Designing an antibody Fv against a DUF1492 protein

The target was a DUF1492 domain-containing protein from a Clostridiales bacterium, possibly just one domain of it: MSRISEKKPTYNIKNELSQYRHIKYELQLLRSELRELETLREAAAALKGKEHPESDTADFDSRISKLEDSIKTRMDELISKYERIERYIESIDIPFIRSAMKHRFLYGKTWQQTAFALGEYDEQYARKRCERYMKLNGQL

The starting antibody Fv was: VH: QVQLVQSGAEVKKPGASVKVSCKASGYIDTDEVMHWVRQAPGQGLEWMGEIDIESGETNYNEKFKSRVTMTRDTSTSTVYMELSSLRSEDTAVYYCARLYLPIMFDLWGQGTTVTVSS VL: DIQMTQSPSSLSASVGDRVTITCRASQGKKGYYAWYQQKPGKAPKLLIYSDNRQKTGVPSRFSGSGSGTDFTFTISSLQPEDIATYYCQQGGFLRWTFGQGTKLEIK

The two are predicted to dock like this:
């Protein structure tokens, strides 16, 4: 059988959940890129009225708009993924597992920190229960 | 629970500046973005700008860009908003708000009343 | 910048009524829609985000829908504690813009 086949479903969903905090960071970077493009557009518009009325400015605006559209499309994809991860965790009807998943994946705590936040001395208990849940509920 | 606690009410004369603080009273992630929103008496909400707590990067509403400065102190989990060249129309309640996902405000401070009068 | 226009600016309804507030953007979508409730002397409270998603702990009677420039907020069965001013908001790309508000009163 596959060398890693029994771990792929758990790995896939756990890997997706682990991306949650990365999504927030990437969205801020993309917003920063949109701000830079807006600044460039404003600067080009100011020059167009005074020094550069030719087609180079129009082509520049078109290229900026294409980059903006690409960034907004990527942001939509990331927001959709973020929402799917939150819905997955919020749909967990077992309070202990829901809380453990929030601490581990949404708040970025280690399994040890997660266990302590929940009043558990055995950090493997929280981890094993969450991993079993993810194995049985492996779709976002 | 995490709460955003703002500095107290201010009374200022036209032409002065005001600096409002907003402190998290519990753990807050340093990669959070903090926003400032104001509300004049009997009026709606108006977004002023944002600051990334970790980087200090700011993004201001153009209406305020020439008069507003936002700063932060990561060691105390505190952000500041300073508005200069105050006018009577700057009389408002000033709120800080956390951006949980860079699309909405899920946690708000209690508000700081700033009154500008001669 | 984008302008957000709410309708109506004020509304009076009875307990149990279905209440609908609309929000129209002056330009194509420049972010994601949210709806806030604000009671006198209090900060706004988030009810609906990402166009139609309820914030955790928000009663199921509150919902949002819409696309493009037209968005709708609905209270399926008005309760006495729902007296407030409601704001739509669009944000998440570059800026956050609020509607002018809708004051909701109980008859």
């Amino acid at each position: 059988m596959s060398r890693i086949s029994e771990k792929k479903p758990t790995y896939n969903i756990k890997n997706e959940l682990s991306q949650y905090r990365h999504i927030k960071y990437e969205l801020q970077l993309l917003r920063s890129e949109l701000r830079e493009l807006e600044t460039l557009r404003e600067a080009a518009a100011a020059l167009k009225g005074k020094e550069h009325p030719e087609s180079d400015t129009a082509d520049f605006d078109s290229r900026i708009s294409k980059l903006e559209d690409s960034i907004k499309t990527r942001m939509d994809e990331l927001i959709s993924k973020y929402e799917r991860i939150e819905r997955y965790i919020e749909s967990i009807d077992i309070p202990f597992i829901r809380s453990a998943m929030k601490h581990r994946f949404l708040y970025g705590k280690t399994w040890q920190q997660t266990a302590f936040a929940l009043g558990e001395y055995d950090e493997q208990y929280a981890r094993k229960r969450c991993e079993r849940y993810m194995k049985l509920n492996g779709q976002l | 629970q995490v709460q955003l606690v703002q500095s107290g009410a201010e009374v200022k004369k036209p032409g002065a500046s005001v600096k409002v603080s907003c402190k998290a009273s519990g753990y807050i992630d340093t990669d959070e973005v903090m926003h400032w929103v104001r509300q004049a008496p009997g009026q709606g909400l108006e977004w002023m700008g944002e600051i990334d707590i970790e980087s200090g990067e700011t993004n201001y509403n153009e209406k305020f860009k020439s008069r507003v400065t936002m700063t932060r102190d990561t060691s105390t989990s505190t952000v500041y908003m300073e508005l200069s060249s105050l006018r009577s129309e700057d009389t408002a309640v000033y709120y800080c708000a956390r951006l949980y996902l860079p699309i909405m405000f899920d946690l708000w401070g209690q508000g700081t009343t700033v009154t500008v009068s001669s | 910048d984008i302008q957000m226009t709410q309708s109506p600016s004020s509304l009076s309804a009875s307990v149990g009524d279905r209440v609908t507030i609309t929000c129209r953007a002056s330009q194509g979508k420049k972010g994601y829609y949210a709806w806030y409730q604000q009671k006198p002397g209090k900060a706004p409270k988030l009810l609906i985000y990402s166009d139609n998603r309820q914030k955790t702990g928000v009663p199921s009677r509150f919902s949002g829908s819409g696309s493009g420039t037209d968005f709708t907020f609905t209270i399926s069965s008005l309760q006495p504690e729902d007296i407030a001013t409601y704001y739509c908001q669009q944000g998440g790309f570059l800026r956050w813009t609020f509607g002018q508000g809708t004051k909701l009163e109980i008859k």

The site lay on helices, where hydrophobic L27, L34, M75, I79 and Y82 sat among basic K24, R31 and R35 and acidic E38, D76, E83 and E86. Numbering runs sequentially along each chain. Binder residues are marked VH or VL, and unmarked ones belong to the target. All structures and effects here are predictions from a model, plausible but never measured.

Step 1 made three VH replacements: D to R at position 31, Y to W at 100 and L to V at 101. Affinity was expected to stay about the same, so the starting design remained the current lead. In CDR-H3, VH W100 traded a hydrogen bond to E86 for packing against Y82, while VH V101 kept Y82 and exchanged I79 for L27. VH R31 reached Y25 and Q28, where the aspartate had held nothing steadily. Gains and losses may have balanced.

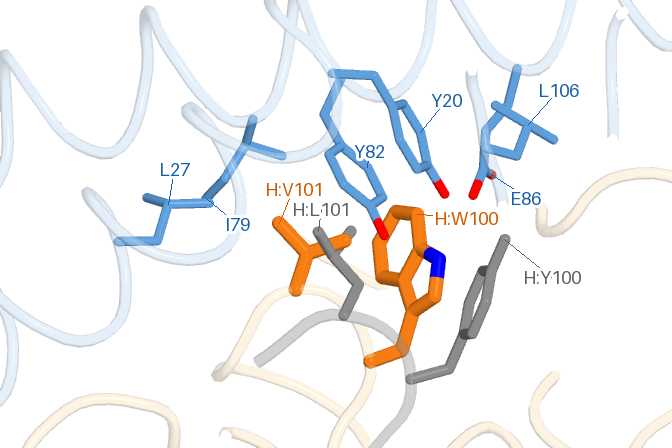
VH Y to W at 100 and L to V at 101, with old side chains gray, new ones orange and target residues, including L27, I79, Y82 and E86, blue. Here and below, any dashes link polar atoms that lie close in one sampled model; some don't hold up in repeat predictions, and the text doesn't count them.

Step 2 changed VH D to F at position 29, VL R to Y at 53 and VL L to Y at 94. The set was expected to enhance affinity and became the current lead. VL Y53, in CDR-L2, added I79 to its contact with E83, as suits a ring at a hydrophobic edge. VL Y94 left L34 to hydrogen-bond with E38, and VL Y32 packed more extensively. Those gains may have outweighed the salt bridge to R21 lost at VH 29.

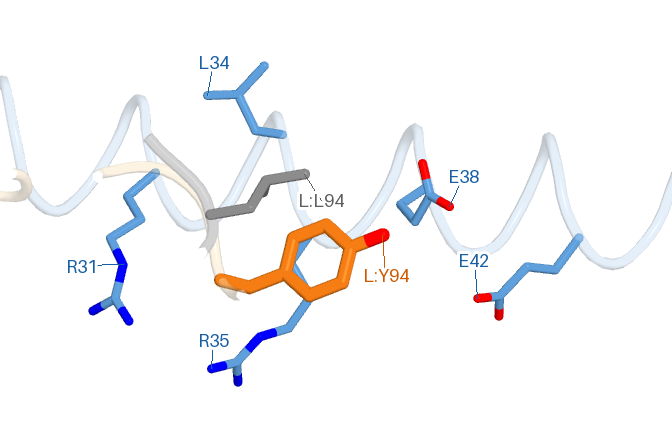
VL L to Y at 94, with target L34, R35 and E38.

Step 3 changed VL K to H at position 30 and VL Y to Q at both 49 and 53. Little change in affinity was expected, and the current lead stood. VL H30 gained packing on K72 and T73 and a hydrogen bond to D76, and salt bridges formed elsewhere. Against that, VL Q53 gave up I79 and E83, and VL Y32 lost some packing.

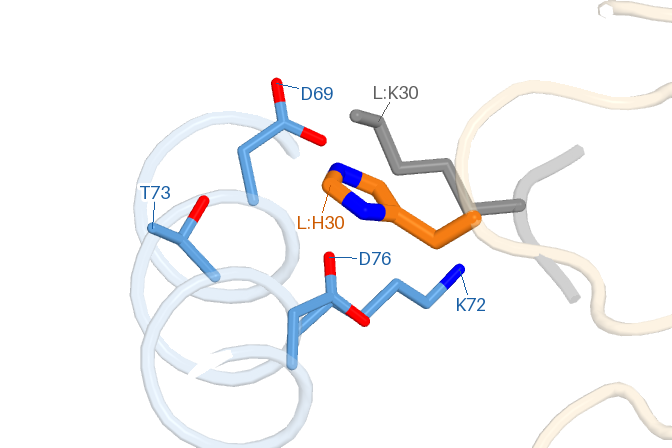
VL K to H at 30, with the old binder laid onto the new pose beside target K72, T73 and D76.

Step 4 changed VH D to S at position 31, VH Y to I at 100 and VL Y to D at 94. This was expected to reduce affinity sharply and was dropped. VH D31 had by now paired with R21, a salt bridge serine could not keep. VH I100 still packed against Y82 but had no hydroxyl for hydrogen bonds to Y20, Y82 and E86. VL D94 lost E38, perhaps because both are acidic.

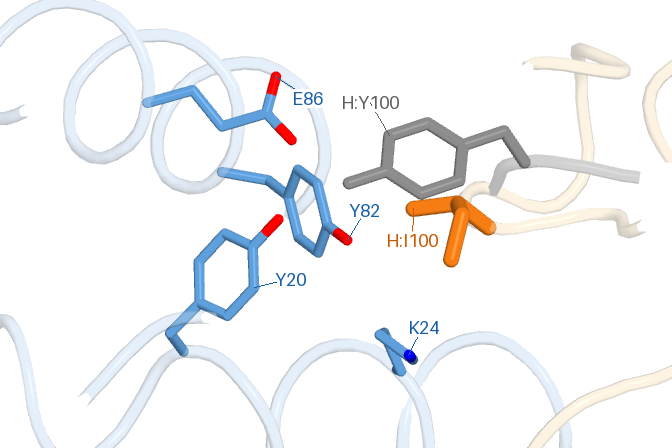
VH Y to I at 100, with target Y20, K24, Y82 and E86.

Step 5 changed VH E to Y at position 32, VH E to S at 50 and VL K to N at 30. A steep reduction in affinity was expected, so the current lead stayed. The model could not place this variant reliably. The glutamates had formed salt bridges with K24 and R31, whereas the lysine only grazed E68, making the lost acids the likelier cause.

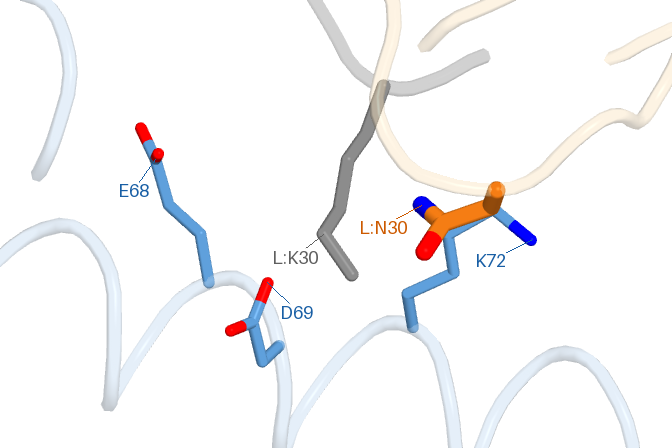
VL K to N at 30, laid onto the earlier design's pose near target E68, D69 and K72.

Step 6 changed VH D to Q at position 31, VH P to L at 102 and VL Y to L at 53. These replacements were expected to reduce affinity and were not kept. VH Q31 lost the R21 salt bridge, and VL L53 no longer reached I79. VH L102 kept L27 and R31 and swapped M75 for Q28, but lacked the proline ring that may have stiffened CDR-H3.

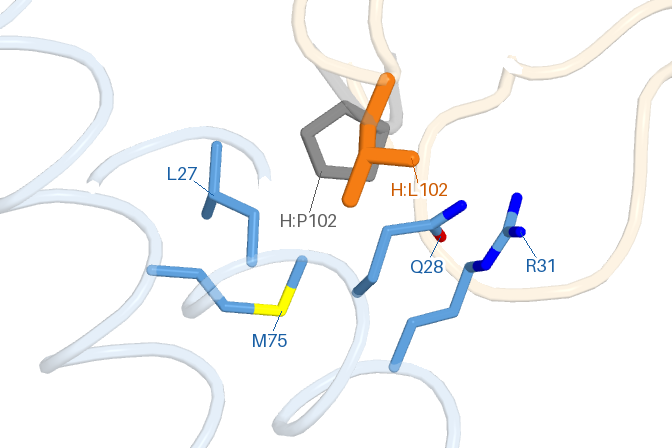
VH P to L at 102, with target L27, Q28, R31 and M75.

Step 7 rewrote part of VL CDR-L3: G to T at position 92, F to A at 93 and Y to T at 94. Expected to enhance affinity, it became the current lead. VL A93 gave up K72 but kept L34 and extended its backbone hydrogen bonding from R31 to R35. VL T94 left E38 to pack against R35, while VL T92 only brushed R31. VH E50 also regained a salt bridge to R35. Smaller side chains at 93 and 94 may have let the loop settle closer to these arginines.

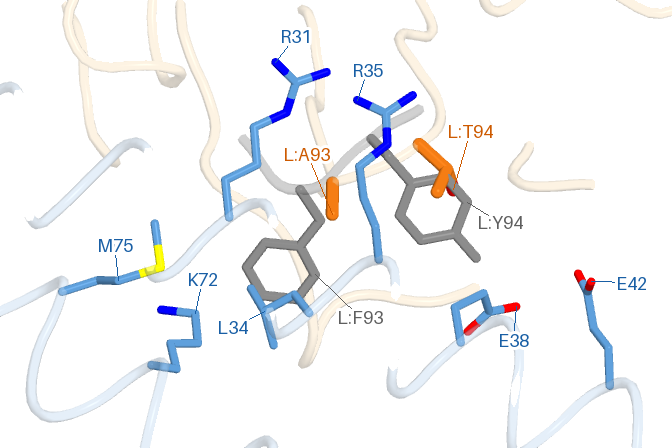
VL F to A at 93 and Y to T at 94, with target R31, L34, R35 and E38.

Step 8 changed VH E to D at position 32, VL K to H at 30 and VL G to A at 31. Affinity was expected to hold roughly level, leaving the current lead in place. The shorter acid still reached K24. VL H30 exchanged a salt bridge with E38, uncomfortably near positive R41, for hydrogen bonds to E68 and D69. VL 31 remained peripheral.

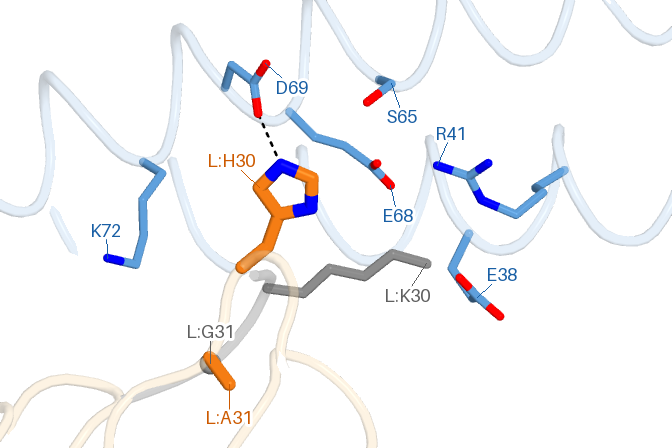
VL K to H at 30 and G to A at 31, with target E38, R41, E68 and D69.

Step 9 changed VH L to W at position 99, VH L to F at 101 and VL W to D at 96. The variant was expected to reduce affinity greatly and was discarded. No trustworthy complex emerged. VH L101 had rested against K24, L27 and Y82, and VL W96 against R31. Larger rings may have crowded CDR-H3, or losing the tryptophan may have removed support.

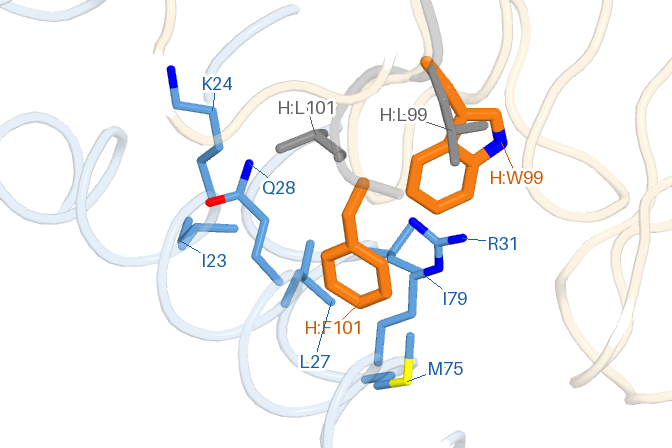
VH L to F at 101 and L to W at 99, laid onto the earlier design's pose near target K24, L27 and R31.

Step 10 changed VH E to W at position 32, VH P to H at 102 and VL Y to R at framework position 49. Affinity was expected to fall sharply, and the current lead remained. VH W32 touched K24 without pairing with its charge, and VH H102 kept the proline's partners. VL R49 traded Y82 for a salt bridge with E83, but the binder shifted and CDR-H3 lost its packing against K24.

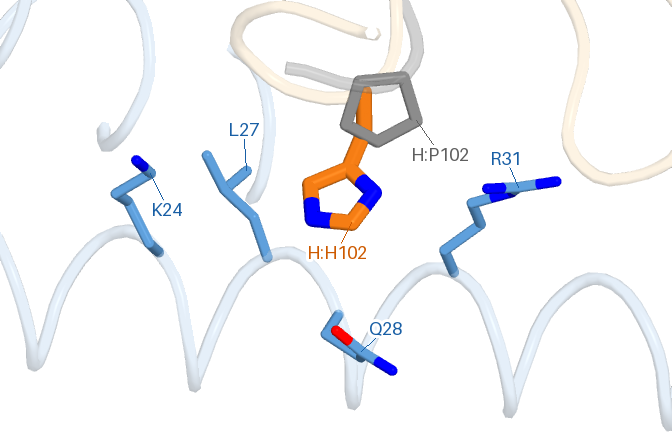
VH P to H at 102, with target L27, Q28 and R31.

Step 11 changed VH I to W at position 103, VL Y to N at 32 and VL S to N at 50. This was expected to reduce affinity and was set aside. In CDR-L1, VL Y32 had laid its ring against K72, M75 and I79 and hydrogen-bonded to D76 and the K72 backbone. The shorter asparagine held none of these. VH W103 moved from I79 to M75 as the binder shifted, while VL 50 stayed marginal.

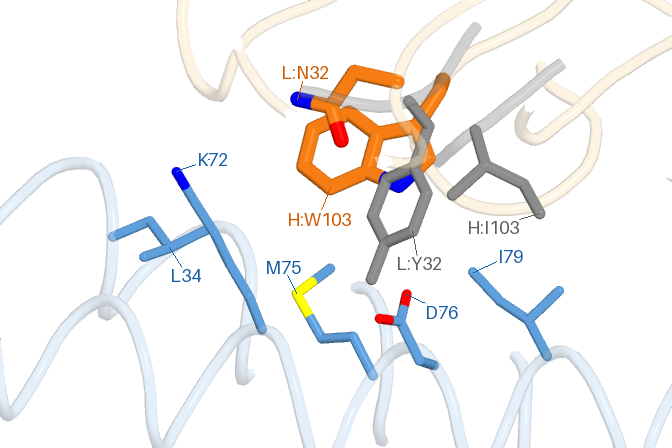
VL Y to N at 32 and VH I to W at 103, with target K72, M75, D76 and I79.

Step 12 made the VH replacements I to E at position 28, E to W at 32 and P to V at 102. Reduced affinity was expected, so none carried forward. VH E28 found no steady partner, and VH V102 kept the proline's contacts. As in step 10, VH W32 gave up the K24 salt bridge and CDR-H3 lost K24, though both variants also lacked the proline.

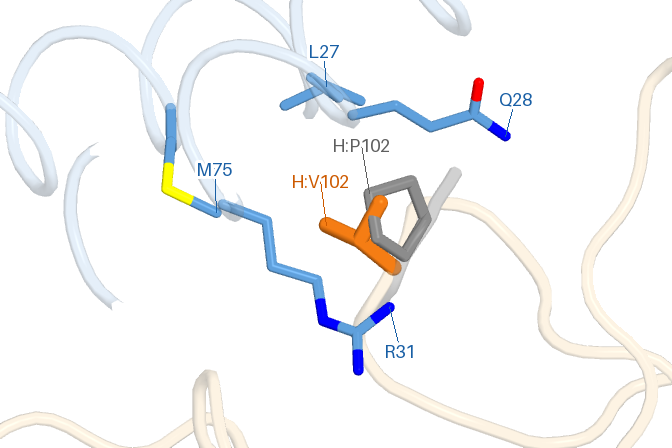
VH P to V at 102, with target L27, Q28 and R31.

Step 13 changed VH P to K at position 102, VL Y to F at 32 and VL K to L at 55. The combination was expected to reduce affinity severely and was dropped. Without a hydroxyl, VL F32 lost the hydrogen bonds to K72 and D76, and it also left I79. VH K102 kept the old contacts but brought a positive charge beside R31, plausibly a further cost. VL 55 remained at the fringe.

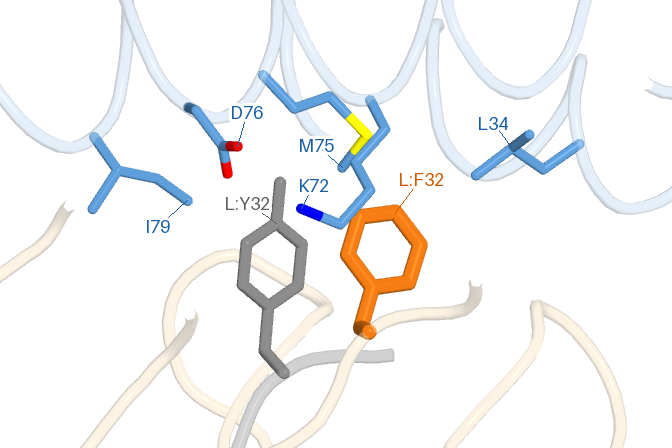
VL Y to F at 32, with target L34, K72, M75, D76 and I79.

Step 14 changed VH L to D at position 99, VL Y to R at 53 and VL W to F at 96. It was expected to reduce affinity, and the current lead held. The contacts explained this poorly: VL R53 kept its packing and added a hydrogen bond to S80 and a salt bridge with E83, and VL F96 still met R31. VH I103 did lose I79, perhaps because the unpartnered VH D99 disturbed the loop.

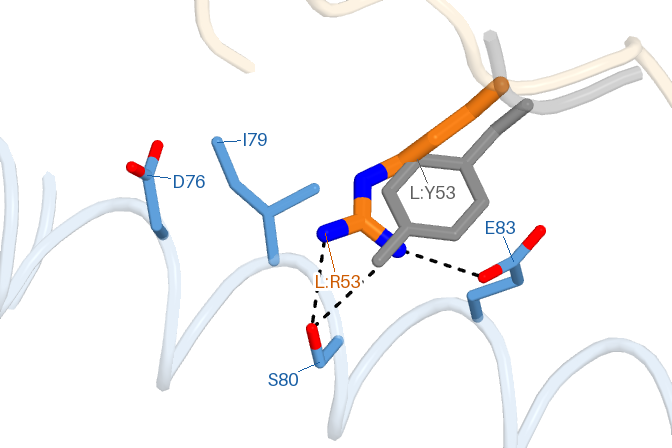
VL Y to R at 53, with target I79, S80 and E83.

Step 15 changed VH D to N at position 31, VH L to M at 101 and VL Y to R at 32. A large reduction in affinity was expected, and nothing was kept. The binder's placement was too uncertain to read. The replacements removed an acid now paired with K24, altered the leucine against L27 and Y82, and put a charge where a ring had covered M75 and I79.

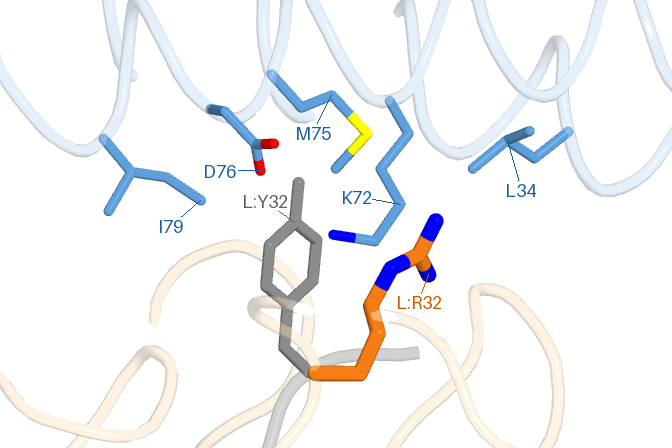
VL Y to R at 32, laid onto the earlier design's pose near target K72, M75, D76 and I79.

Step 16 changed VH E to D at position 50, VL Y to N at 49 and VL Y to K at 53. This set was expected to reduce affinity steeply and was discarded. In a shifted complex, the shorter VH D50 kept R31 but missed R35. VL N49 lost Y82, and VL K53 abandoned I79, S80 and E83 to sit near the like charge of R87.

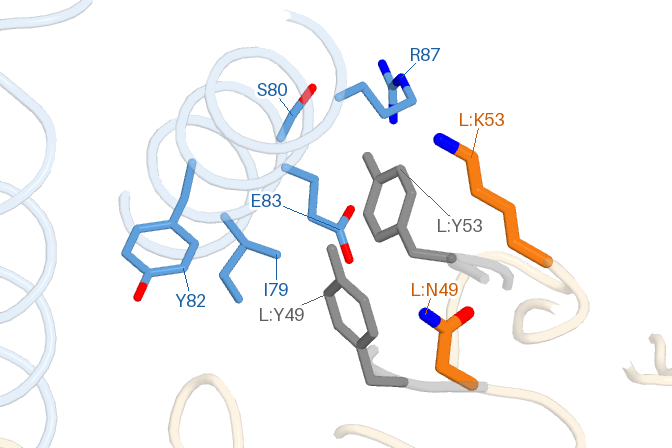
VL Y to K at 53 and Y to N at 49, with target I79, Y82, E83 and R87.

Step 17 made the VH replacements D to P at position 31, Y to K at 100 and L to V at 101. Affinity was expected to drop, so the current lead stayed. VH P31 packed against K24 and Y25 but lost the K24 salt bridge and the backbone hydrogen bond to Q28. VH K100 paired with E86 and VH V101 reached I79, yet both left K24 as the binder shifted, and VH E50 lost R35.

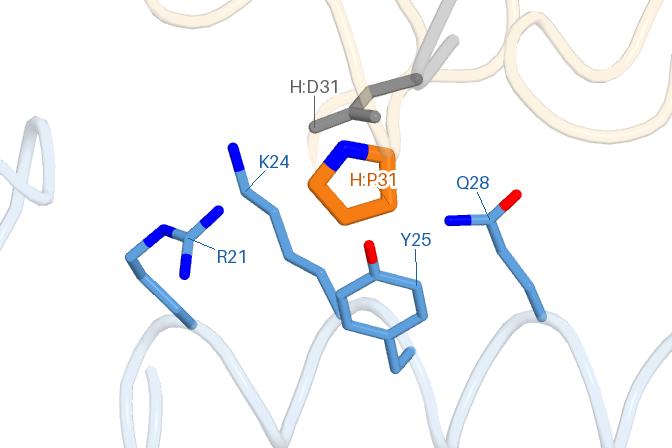
VH D to P at 31, with target K24, Y25 and Q28.

The best design was the one from step 7, carrying VH F29 and VL Y53, T92, A93 and T94. It was expected to enhance affinity greatly over the start, although its interface was modelled with only moderate confidence.

Its sequence was: VH: QVQLVQSGAEVKKPGASVKVSCKASGYIFTDEVMHWVRQAPGQGLEWMGEIDIESGETNYNEKFKSRVTMTRDTSTSTVYMELSSLRSEDTAVYYCARLYLPIMFDLWGQGTTVTVSS VL: DIQMTQSPSSLSASVGDRVTITCRASQGKKGYYAWYQQKPGKAPKLLIYSDNYQKTGVPSRFSGSGSGTDFTFTISSLQPEDIATYYCQQGTATRWTFGQGTKLEIK

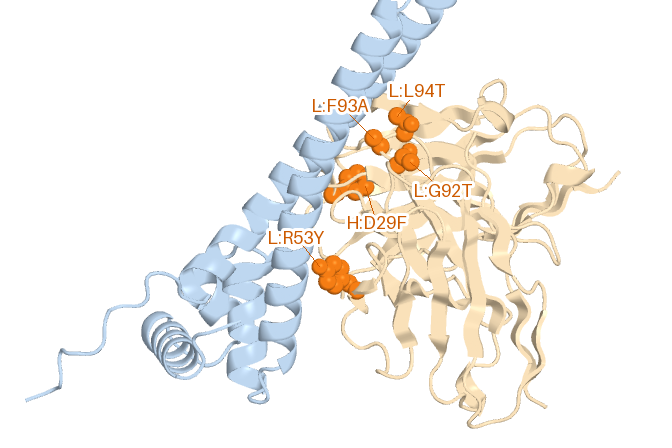
The final complex, with the target pale blue, the binder pale orange and side chains that differ from the start as orange spheres.

Because replacements always came in groups, the lessons for single positions are inferences. The predictions favored acids facing the target's basic residues: VH D31 and E or D at VH 32 for K24, and the longer glutamate at VH 50 for R31 and R35. They favored a largely hydrophobic CDR-H3 over L27, I79 and Y82, with an aromatic at VH 100, a modest aliphatic at 101, proline at 102 and isoleucine at 103. In VL, they favored Y32 for both ring and hydroxyl, tyrosines at 49 and 53, W96 against R31, and small residues at 93 and 94 beside R35.

The predictions argued against removing the acids at VH 32 and 50, replacing VH P102 or VL Y32, crowding CDR-H3 with large rings, or placing a positive charge near R31 or R87. New salt bridges to E83 or E86 did not rescue the variants that made them.